# Side-chain swaps in an antibody against glycine cleavage system H protein

Target, glycine cleavage system H protein: MLKYTEEHEWLNVEGDIATIGITQHAATQLGDLVFVELPKIGASLKKGAAAAVVESVKTASDVYAPLDGSVVEINQPVADDPTIISADPLGRGWLYKLRVANLADLDGFLDEAAYANLIA

Starting antibody Fv, numbered sequentially along each chain: VH: EVQLVQSGAEVKKPGSSVKVSCKASGYTKTSRNRHWVRQAPGQGLEWIGEIYEHTVMTKYNQKFKDRATLTVDKSTSTAYMELSSLRSEDTAVYYCARFPGKLFADEEEVWGQGTLVTVSS VL: DIQMTQSPSSVSASVGDRVTITCKASQSIRKNLAWYQQKPGKSPKLLIYKTGNLQSGVPSRFSDSGSGTDFTLTISSLQPEDFATYFCQQDPEEPYTFGGGTKVEIK

Co-folded model of the target and the binder:
Amino acid sequence: MLKYTEEHEWLNVEGDIATIGITQHAATQLGDLVFVELPKIGASLKKGAAAAVVESVKTASDVYAPLDGSVVEINQPVADDPTIISADPLGRGWLYKLRVANLADLDGFLDEAAYANLIA
Amino acid sequence: EVQLVQSGAEVKKPGSSVKVSCKASGYTKTSRNRHWVRQAPGQGLEWIGEIYEHTVMTKYNQKFKDRATLTVDKSTSTAYMELSSLRSEDTAVYYCARFPGKLFADEEEVWGQGTLVTVSS
Amino acid sequence: DIQMTQSPSSVSASVGDRVTITCKASQSIRKNLAWYQQKPGKSPKLLIYKTGNLQSGVPSRFSDSGSGTDFTLTISSLQPEDFATYFCQQDPEEPYTFGGGTKVEIK
Repeated sequence: MLKYTEEHEWLNVEGDIATIGITQHAATQLGDLVFVELPKIGASLKKGAAAAVVESVKTASDVYAPLDGSVVEINQPVADDPTIISADPLGRGWLYKLRVANLADLDGFLDEAAYANLIA
Repeated sequence: EVQLVQSGAEVKKPGSSVKVSCKASGYTKTSRNRHWVRQAPGQGLEWIGEIYEHTVMTKYNQKFKDRATLTVDKSTSTAYMELSSLRSEDTAVYYCARFPGKLFADEEEVWGQGTLVTVSS
Repeated sequence: DIQMTQSPSSVSASVGDRVTITCKASQSIRKNLAWYQQKPGKSPKLLIYKTGNLQSGVPSRFSDSGSGTDFTLTISSLQPEDFATYFCQQDPEEPYTFGGGTKVEIK
């Protein structure tokens, strides 16, 4: 189940695990990334807290946790080579996975059509 | 260009509530967020909270969580901040603002003109 | 909450002087600091965002530096229109918090 935020993150939810990344639109707007900092496995994140950092040659930006949860997996390859995010942000460029604290929170996100309208 | 126009000044008694409006205009796109910040006379700035227009997601400074309510009317692009159980220390200019997105900057930040709320008996 | 401690609370300076204002965060905010200027009766005006990024239309005499917890705003040659109060703000961690302000008075 693919969902989006107004801060240009995507979520793919399977059971109680959400995979988090940045949208294609965000990757295009940011340009080539040169640095990524991922959250620590086991970290407890609150909705809206800074979870990761992506940095281009122009600036560094925070990627925010879209909902409450705990970090269960990180994509170490993108920390080693941030260009993976630039090339394939919805696939190999995922950032981290959360165990969702409250599954009812999944009802508050944009679907693909709503996100397309947001960025039009 | 985007403009944020706030409702006019208000005088309130302790224990009552105030509802300040903030209308976005001059733009065909939907504004993504509205932040609320207040400034007591001679004091610094204090963030109250934010609301996102599409998802109606709200975030509150814990100091205000029990008394502040942020809402939005999507059809008019108008955000509202209601503060209840008013006290004299709530006397302040209340601002709404649109801050740039955090992931990539929309570089253009916009502030409303401010709304003076005076709480006195 | 991240506290932002700003100093000095006021400074009195002459046109042409170099003015330095400092801001200290109670924990690391990396480079997520903004500086605002506010004139009496007006809403705040953004000068610098994400440390080092000068807002469009802001004169080059304004600059900042810092990372982690210690930050500095510099006005390299004070002008009469720079009479204002200046605030720092951290903005990625909620609640967003502001420094207490520095009032710059022109002699």

All structures and binding outcomes here are computed rather than measured.

## Arginines of CDR-H1 and CDR-L1

Heavy-chain Arg32, in CDR-H1, rests against target Leu118. What does the swap R32G do?

Prediction: The variant is far inferior by the score to the starting design, which remains the baseline. No reliable binding arrangement emerges. Glycine removes the side chain and may also loosen the loop.

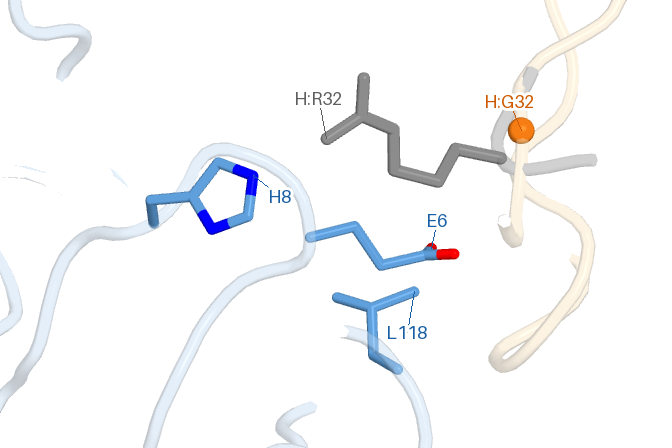
Heavy-chain R32G is overlaid on the baseline pose, with the old side chain gray, the new residue orange, and target Glu6, His8 and Leu118 blue. The close-ups each come from a single predicted structure, whose polar contacts are dashed; some don't hold up in repeat predictions, and the text doesn't count them.

Heavy-chain Glu53, in CDR-H2, grazes target Glu6, while light-chain Arg30, in CDR-L1, forms a salt bridge with target Asp62. How do heavy-chain E53D and light-chain R30W fare together?

Prediction: The pair underperforms badly in silico, leaving the antibody's placement uncertain. Aspartate keeps its position acidic, whereas tryptophan gives up a salt bridge and is the likelier cause, though neither swap is isolated.

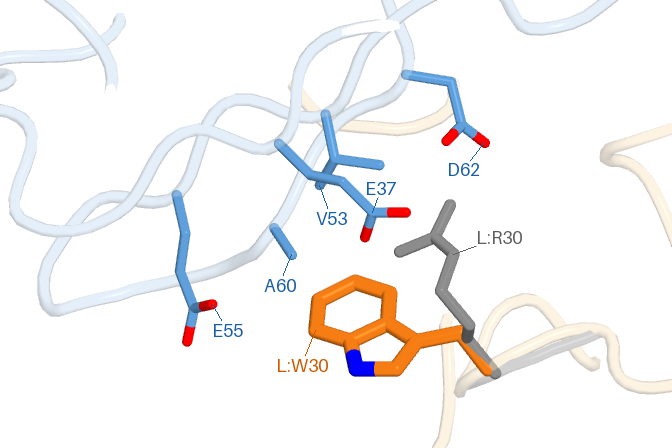
Light-chain R30W is overlaid on the baseline pose near target Val53 and Asp62.

What if light-chain R30F alone replaces the arginine paired with target Asp62?

Prediction: Predicted affinity falls steeply, and no convincing complex forms. An uncharged ring is probably a poor substitute for a positive group beside a carboxylate.

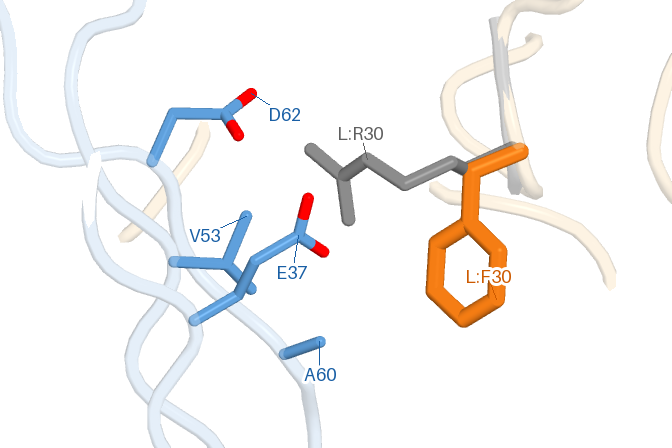
Light-chain R30F is superimposed on the baseline beside target Val53, Ala60 and Asp62.

## The CDR-H3 loop

Heavy-chain Met57, in CDR-H2, touches target Lys47. Heavy-chain Lys102, in CDR-H3, lies against target Tyr64 and shares a backbone hydrogen bond with target Glu7. What follows from combining M57S and K102F?

Prediction: The predicted effect is strongly negative, with no trustworthy pose to inspect. Serine may be too short to pack, or phenylalanine may suit the acidic surroundings poorly; their effects cannot be separated.

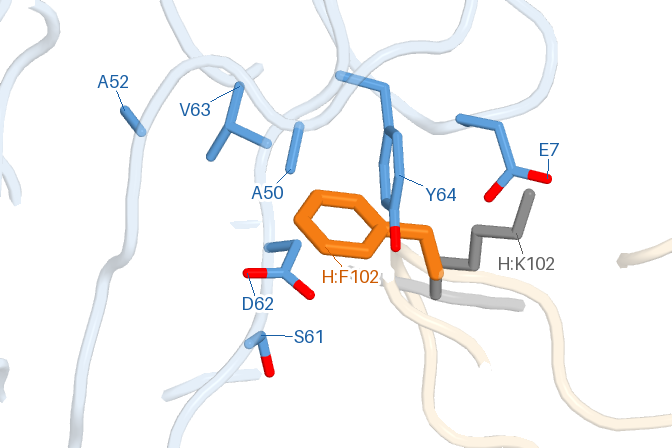
Heavy-chain K102F is overlaid on the baseline pose near target Glu7, Asp62 and Tyr64.

Heavy-chain Phe104 nestles among target His8, His25, Ala26 and Gln29. How does the design respond to F104Q?

Prediction: This swap is predicted to diminish binding greatly. The complex is too uncertain to show new contacts, but a flexible, polar amide probably cannot reproduce the ring's broad packing surface.

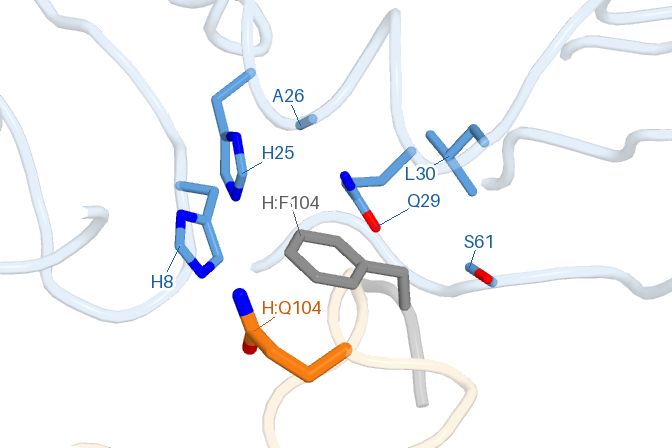
Heavy-chain F104Q is superimposed on the baseline among target His8, His25, Ala26 and Gln29.

What does heavy-chain K102L do by itself, replacing the lysine that meets target Glu7 and Tyr64?

Prediction: The variant underperforms by a wide margin in silico and has no dependable pose. Leucine offers hydrocarbon surface, so the loss suggests that lysine's charge or long, unbranched shape matters here.

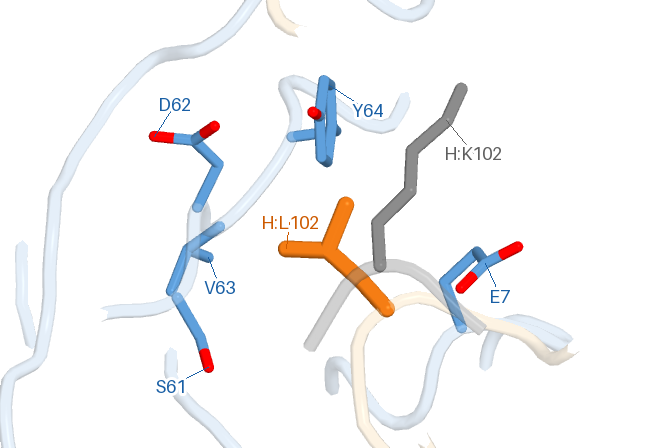
Heavy-chain K102L is overlaid on the baseline pose beside target Glu7 and Tyr64.

## The light chain around target Asp62

Light-chain Pro92, in CDR-L3, only brushes target Gly48, Asp62 and Tyr64. What happens when P92Y accompanies light-chain R30S, at the arginine paired with target Asp62?

Prediction: By the score, the result is far inferior, and its binding geometry is unresolved. Losing the salt bridge is a plausible cause, although this pairing cannot reveal the tyrosine's own effect.

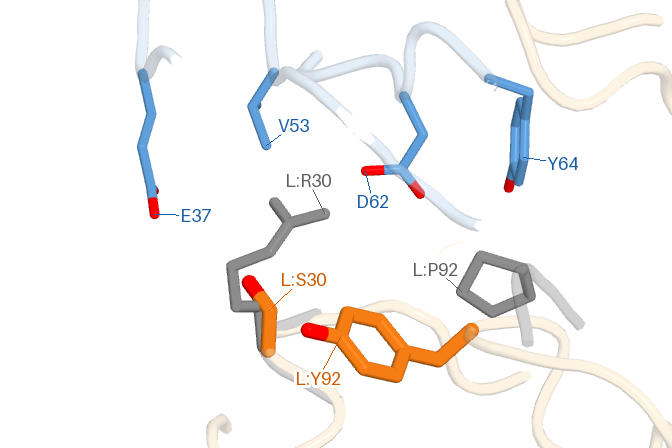
Light-chain P92Y and R30S are superimposed on the baseline near target Val53, Asp62 and Tyr64.

Light-chain Glu94, also in CDR-L3, has no lasting contact with the target. What if E94Y joins light-chain P92Y, which replaces that lightly touching proline?

Prediction: The pair is predicted to boost binding, and both swaps enter the baseline. Light-chain Tyr92 lies against target Asp62, and light-chain Tyr94 against target Gly48. The larger side chains may fill gaps between the surfaces, but neither can be credited alone.

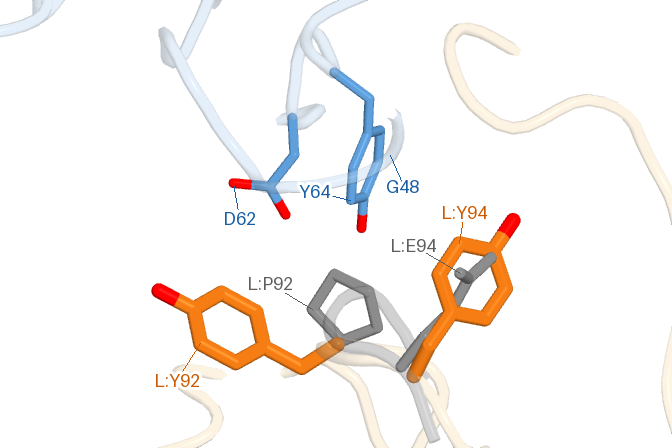
Light-chain P92Y and E94Y appear with target Gly48, Asp62 and Tyr64.

## CDR-H2 and CDR-L1

Heavy-chain Glu53 makes only glancing contact with target Glu6. What is the effect of E53I?

Prediction: Predicted affinity rises, and the swap is carried forward. Isoleucine itself hardly reaches target Glu6, but heavy-chain Arg32 gains a hydrogen bond to that residue's backbone and a salt bridge with target Glu7. Removing a negative charge may ease repulsion from this acidic loop and free the arginine to engage it.

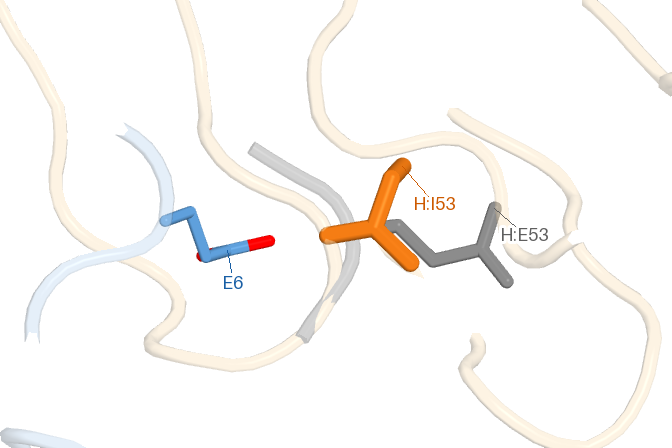
Heavy-chain E53I is shown beside target Glu6.

Heavy-chain Tyr52 presses against target Glu6 and Glu7, hydrogen-bonding to the latter. Light-chain Arg30 now touches target Val53 as well as pairing with Asp62. How does heavy-chain Y52L with light-chain R30S compare?

Prediction: The variant is far inferior to the baseline by the score and cannot be placed reliably on the target. Each swap removes a group that binds a carboxylate, so either could be responsible.

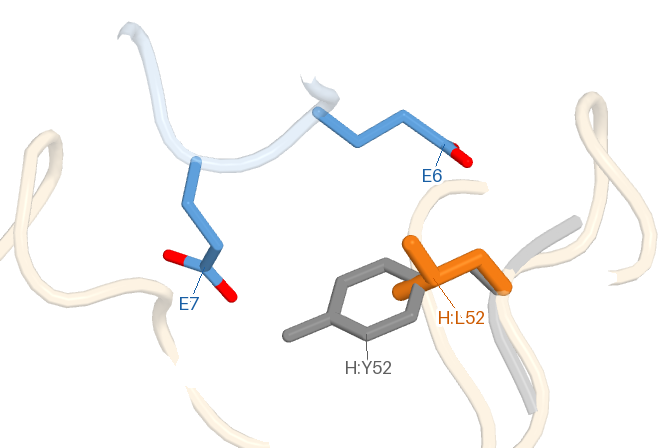
Heavy-chain Y52L is overlaid on the baseline pose at target Glu6 and Glu7.

What does light-chain R30S do alone, at the arginine touching target Val53 and Asp62?

Prediction: Its predicted effect is sharply negative. Serine makes no sustained target contact, and heavy-chain Arg32 also loses its hold on target Glu6 and Glu7. The light-chain salt bridge may therefore help position the whole antibody.

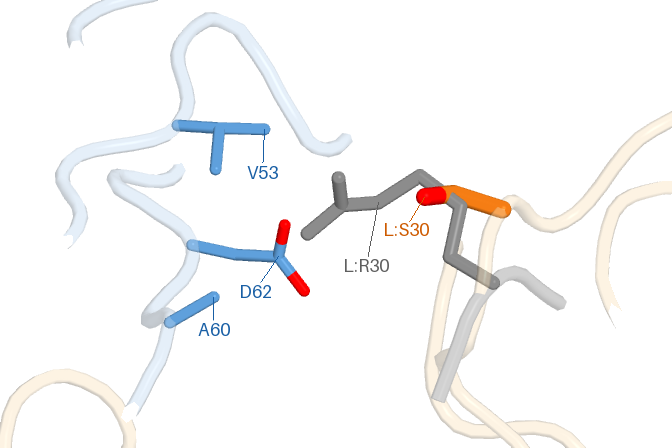
Light-chain R30S appears with target Val53, Ala60 and Asp62.

Heavy-chain Lys59, in CDR-H2, hydrogen-bonds to the backbone of target Lys47. How does K59Y fare?

Prediction: It outperforms the baseline in silico and takes its place. Tyrosine settles against target Lys47, plausibly offering a ring to its hydrocarbon stem while removing a nearby positive charge. Elsewhere, heavy-chain Ile53 gains a backbone hydrogen bond with target Glu6, while heavy-chain Glu50 comes near the similarly charged target Glu7, a possible cost.

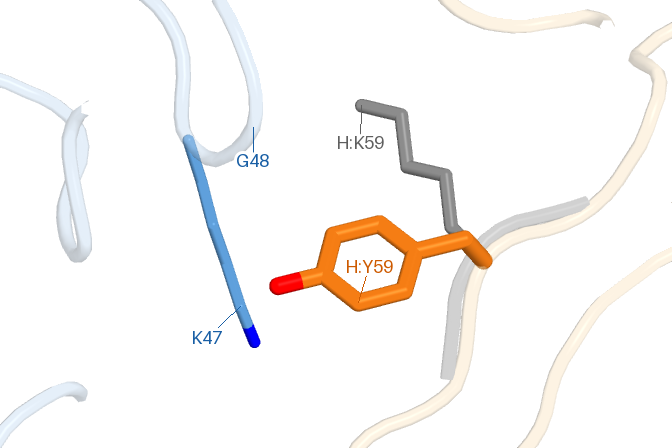
Heavy-chain K59Y is shown with target Lys47 and Gly48.

## CDR-L3 and the heavy-chain loops

Light-chain Tyr92 now rests on target Ala50 and Asp62 and shares a backbone hydrogen bond with target Tyr64. What happens with Y92T?

Prediction: Predicted affinity is essentially unchanged, and the baseline keeps tyrosine. Threonine retains the hydrogen bond without the packing, which suggests that the ring is dispensable here.

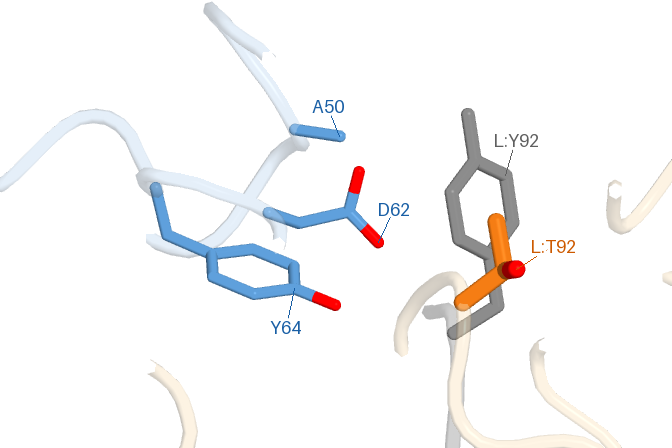
Light-chain Y92T appears beside target Ala50, Asp62 and Tyr64.

Heavy-chain Gly101, in CDR-H3, just skims target Glu7. What does G101R bring?

Prediction: The swap is predicted to diminish binding severely, with no well-defined complex. Although arginine complements glutamate in charge, this position may lack room for it or need a backbone shape that favors glycine.

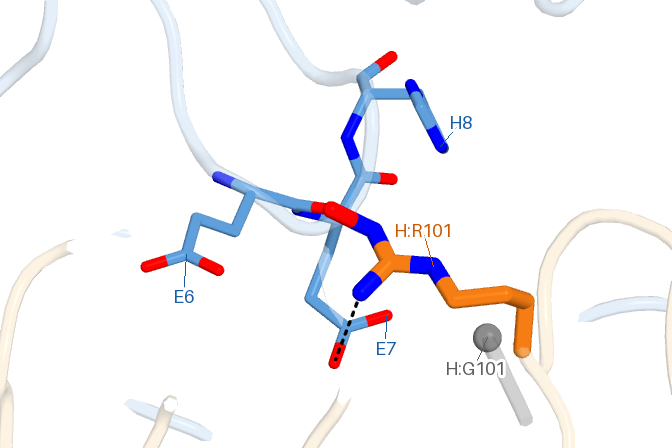
Heavy-chain G101R is superimposed on the baseline near target Glu6, Glu7 and His8.

Heavy-chain Met57 lies against target Lys47 and Phe109, while light-chain Arg30 engages target Val53 and Asp62. What results from heavy-chain M57Y plus light-chain R30S?

Prediction: The combination underperforms heavily in silico. The new tyrosine keeps methionine's partners and adds target Gly108, and heavy-chain Tyr59 reaches target Gly48. However, the serine has no steady partner, light-chain Tyr92 leaves target Asp62, and heavy-chain Ile53 loses its hydrogen bond with target Glu6. The added packing apparently cannot offset the missing salt bridge; the effect of M57Y alone is unknown.

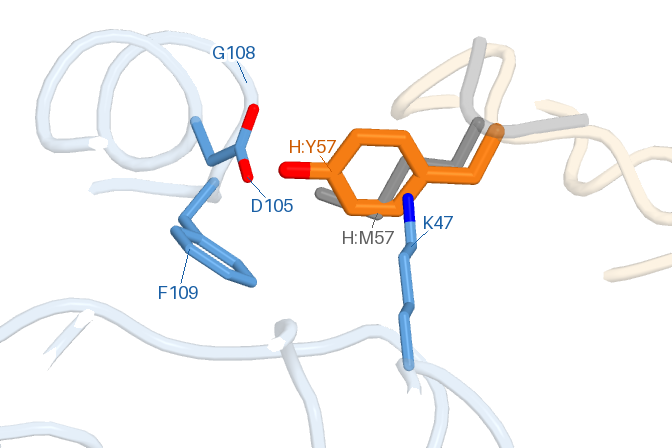
Heavy-chain M57Y is shown among target Lys47, Gly108 and Phe109.

Heavy-chain Phe104 sits against target His8, Ala26 and Gln29. How does F104E compare?

Prediction: Predicted affinity falls a long way, and no credible pose remains. As with glutamine, losing the ring is the likely problem, perhaps compounded by the cost of burying a charge.

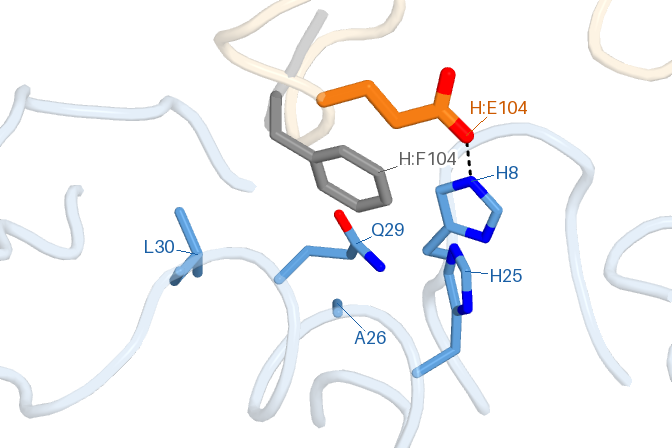
Heavy-chain F104E is overlaid on the baseline pose among target His8, Ala26 and Gln29.

## The whole interface

The best design combines heavy-chain E53I and K59Y with light-chain P92Y and E94Y. It is far superior to the start by the score, and its interface is modelled with confidence.

Final sequence: VH: EVQLVQSGAEVKKPGSSVKVSCKASGYTKTSRNRHWVRQAPGQGLEWIGEIYIHTVMTYYNQKFKDRATLTVDKSTSTAYMELSSLRSEDTAVYYCARFPGKLFADEEEVWGQGTLVTVSS VL: DIQMTQSPSSVSASVGDRVTITCKASQSIRKNLAWYQQKPGKSPKLLIYKTGNLQSGVPSRFSDSGSGTDFTLTISSLQPEDFATYFCQQDYEYPYTFGGGTKVEIK

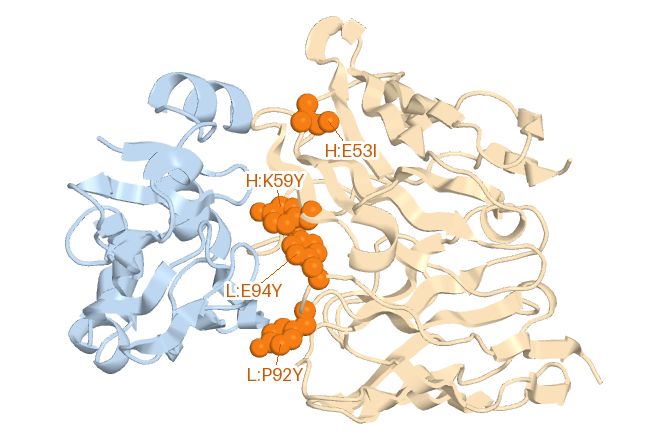
The final complex shows the target in pale blue and the binder in pale orange, with side chains that differ from the start as orange spheres.

The predictions favor well-placed positive charges against this target's acidic residues: light-chain Arg30 at target Asp62, and heavy-chain Arg32 and Lys102 near target Glu7. They also favor the aromatic ring of heavy-chain Phe104 against target His8 and the helix bearing Ala26 and Gln29. Heavy-chain Tyr52, His54, Thr55 and Leu103 supply further packing and hydrogen bonds, although none is tested alone.

Around these anchors, the predictions prefer nonpolar isoleucine to glutamate at heavy-chain position 53, and tyrosine to lysine at heavy-chain position 59, facing target Lys47. Tyrosines at light-chain positions 92 and 94 are favored as a pair, with threonine serving about as well at 92.

The predictions argue against replacing light-chain Arg30 with a small or aromatic neutral residue, trading heavy-chain Lys102 for a hydrophobic one, stripping the side chain from heavy-chain Arg32, or making heavy-chain position 104 polar or acidic. They also disfavor arginine in place of heavy-chain Gly101: a nearby target acid is not enough reason to add a positive charge.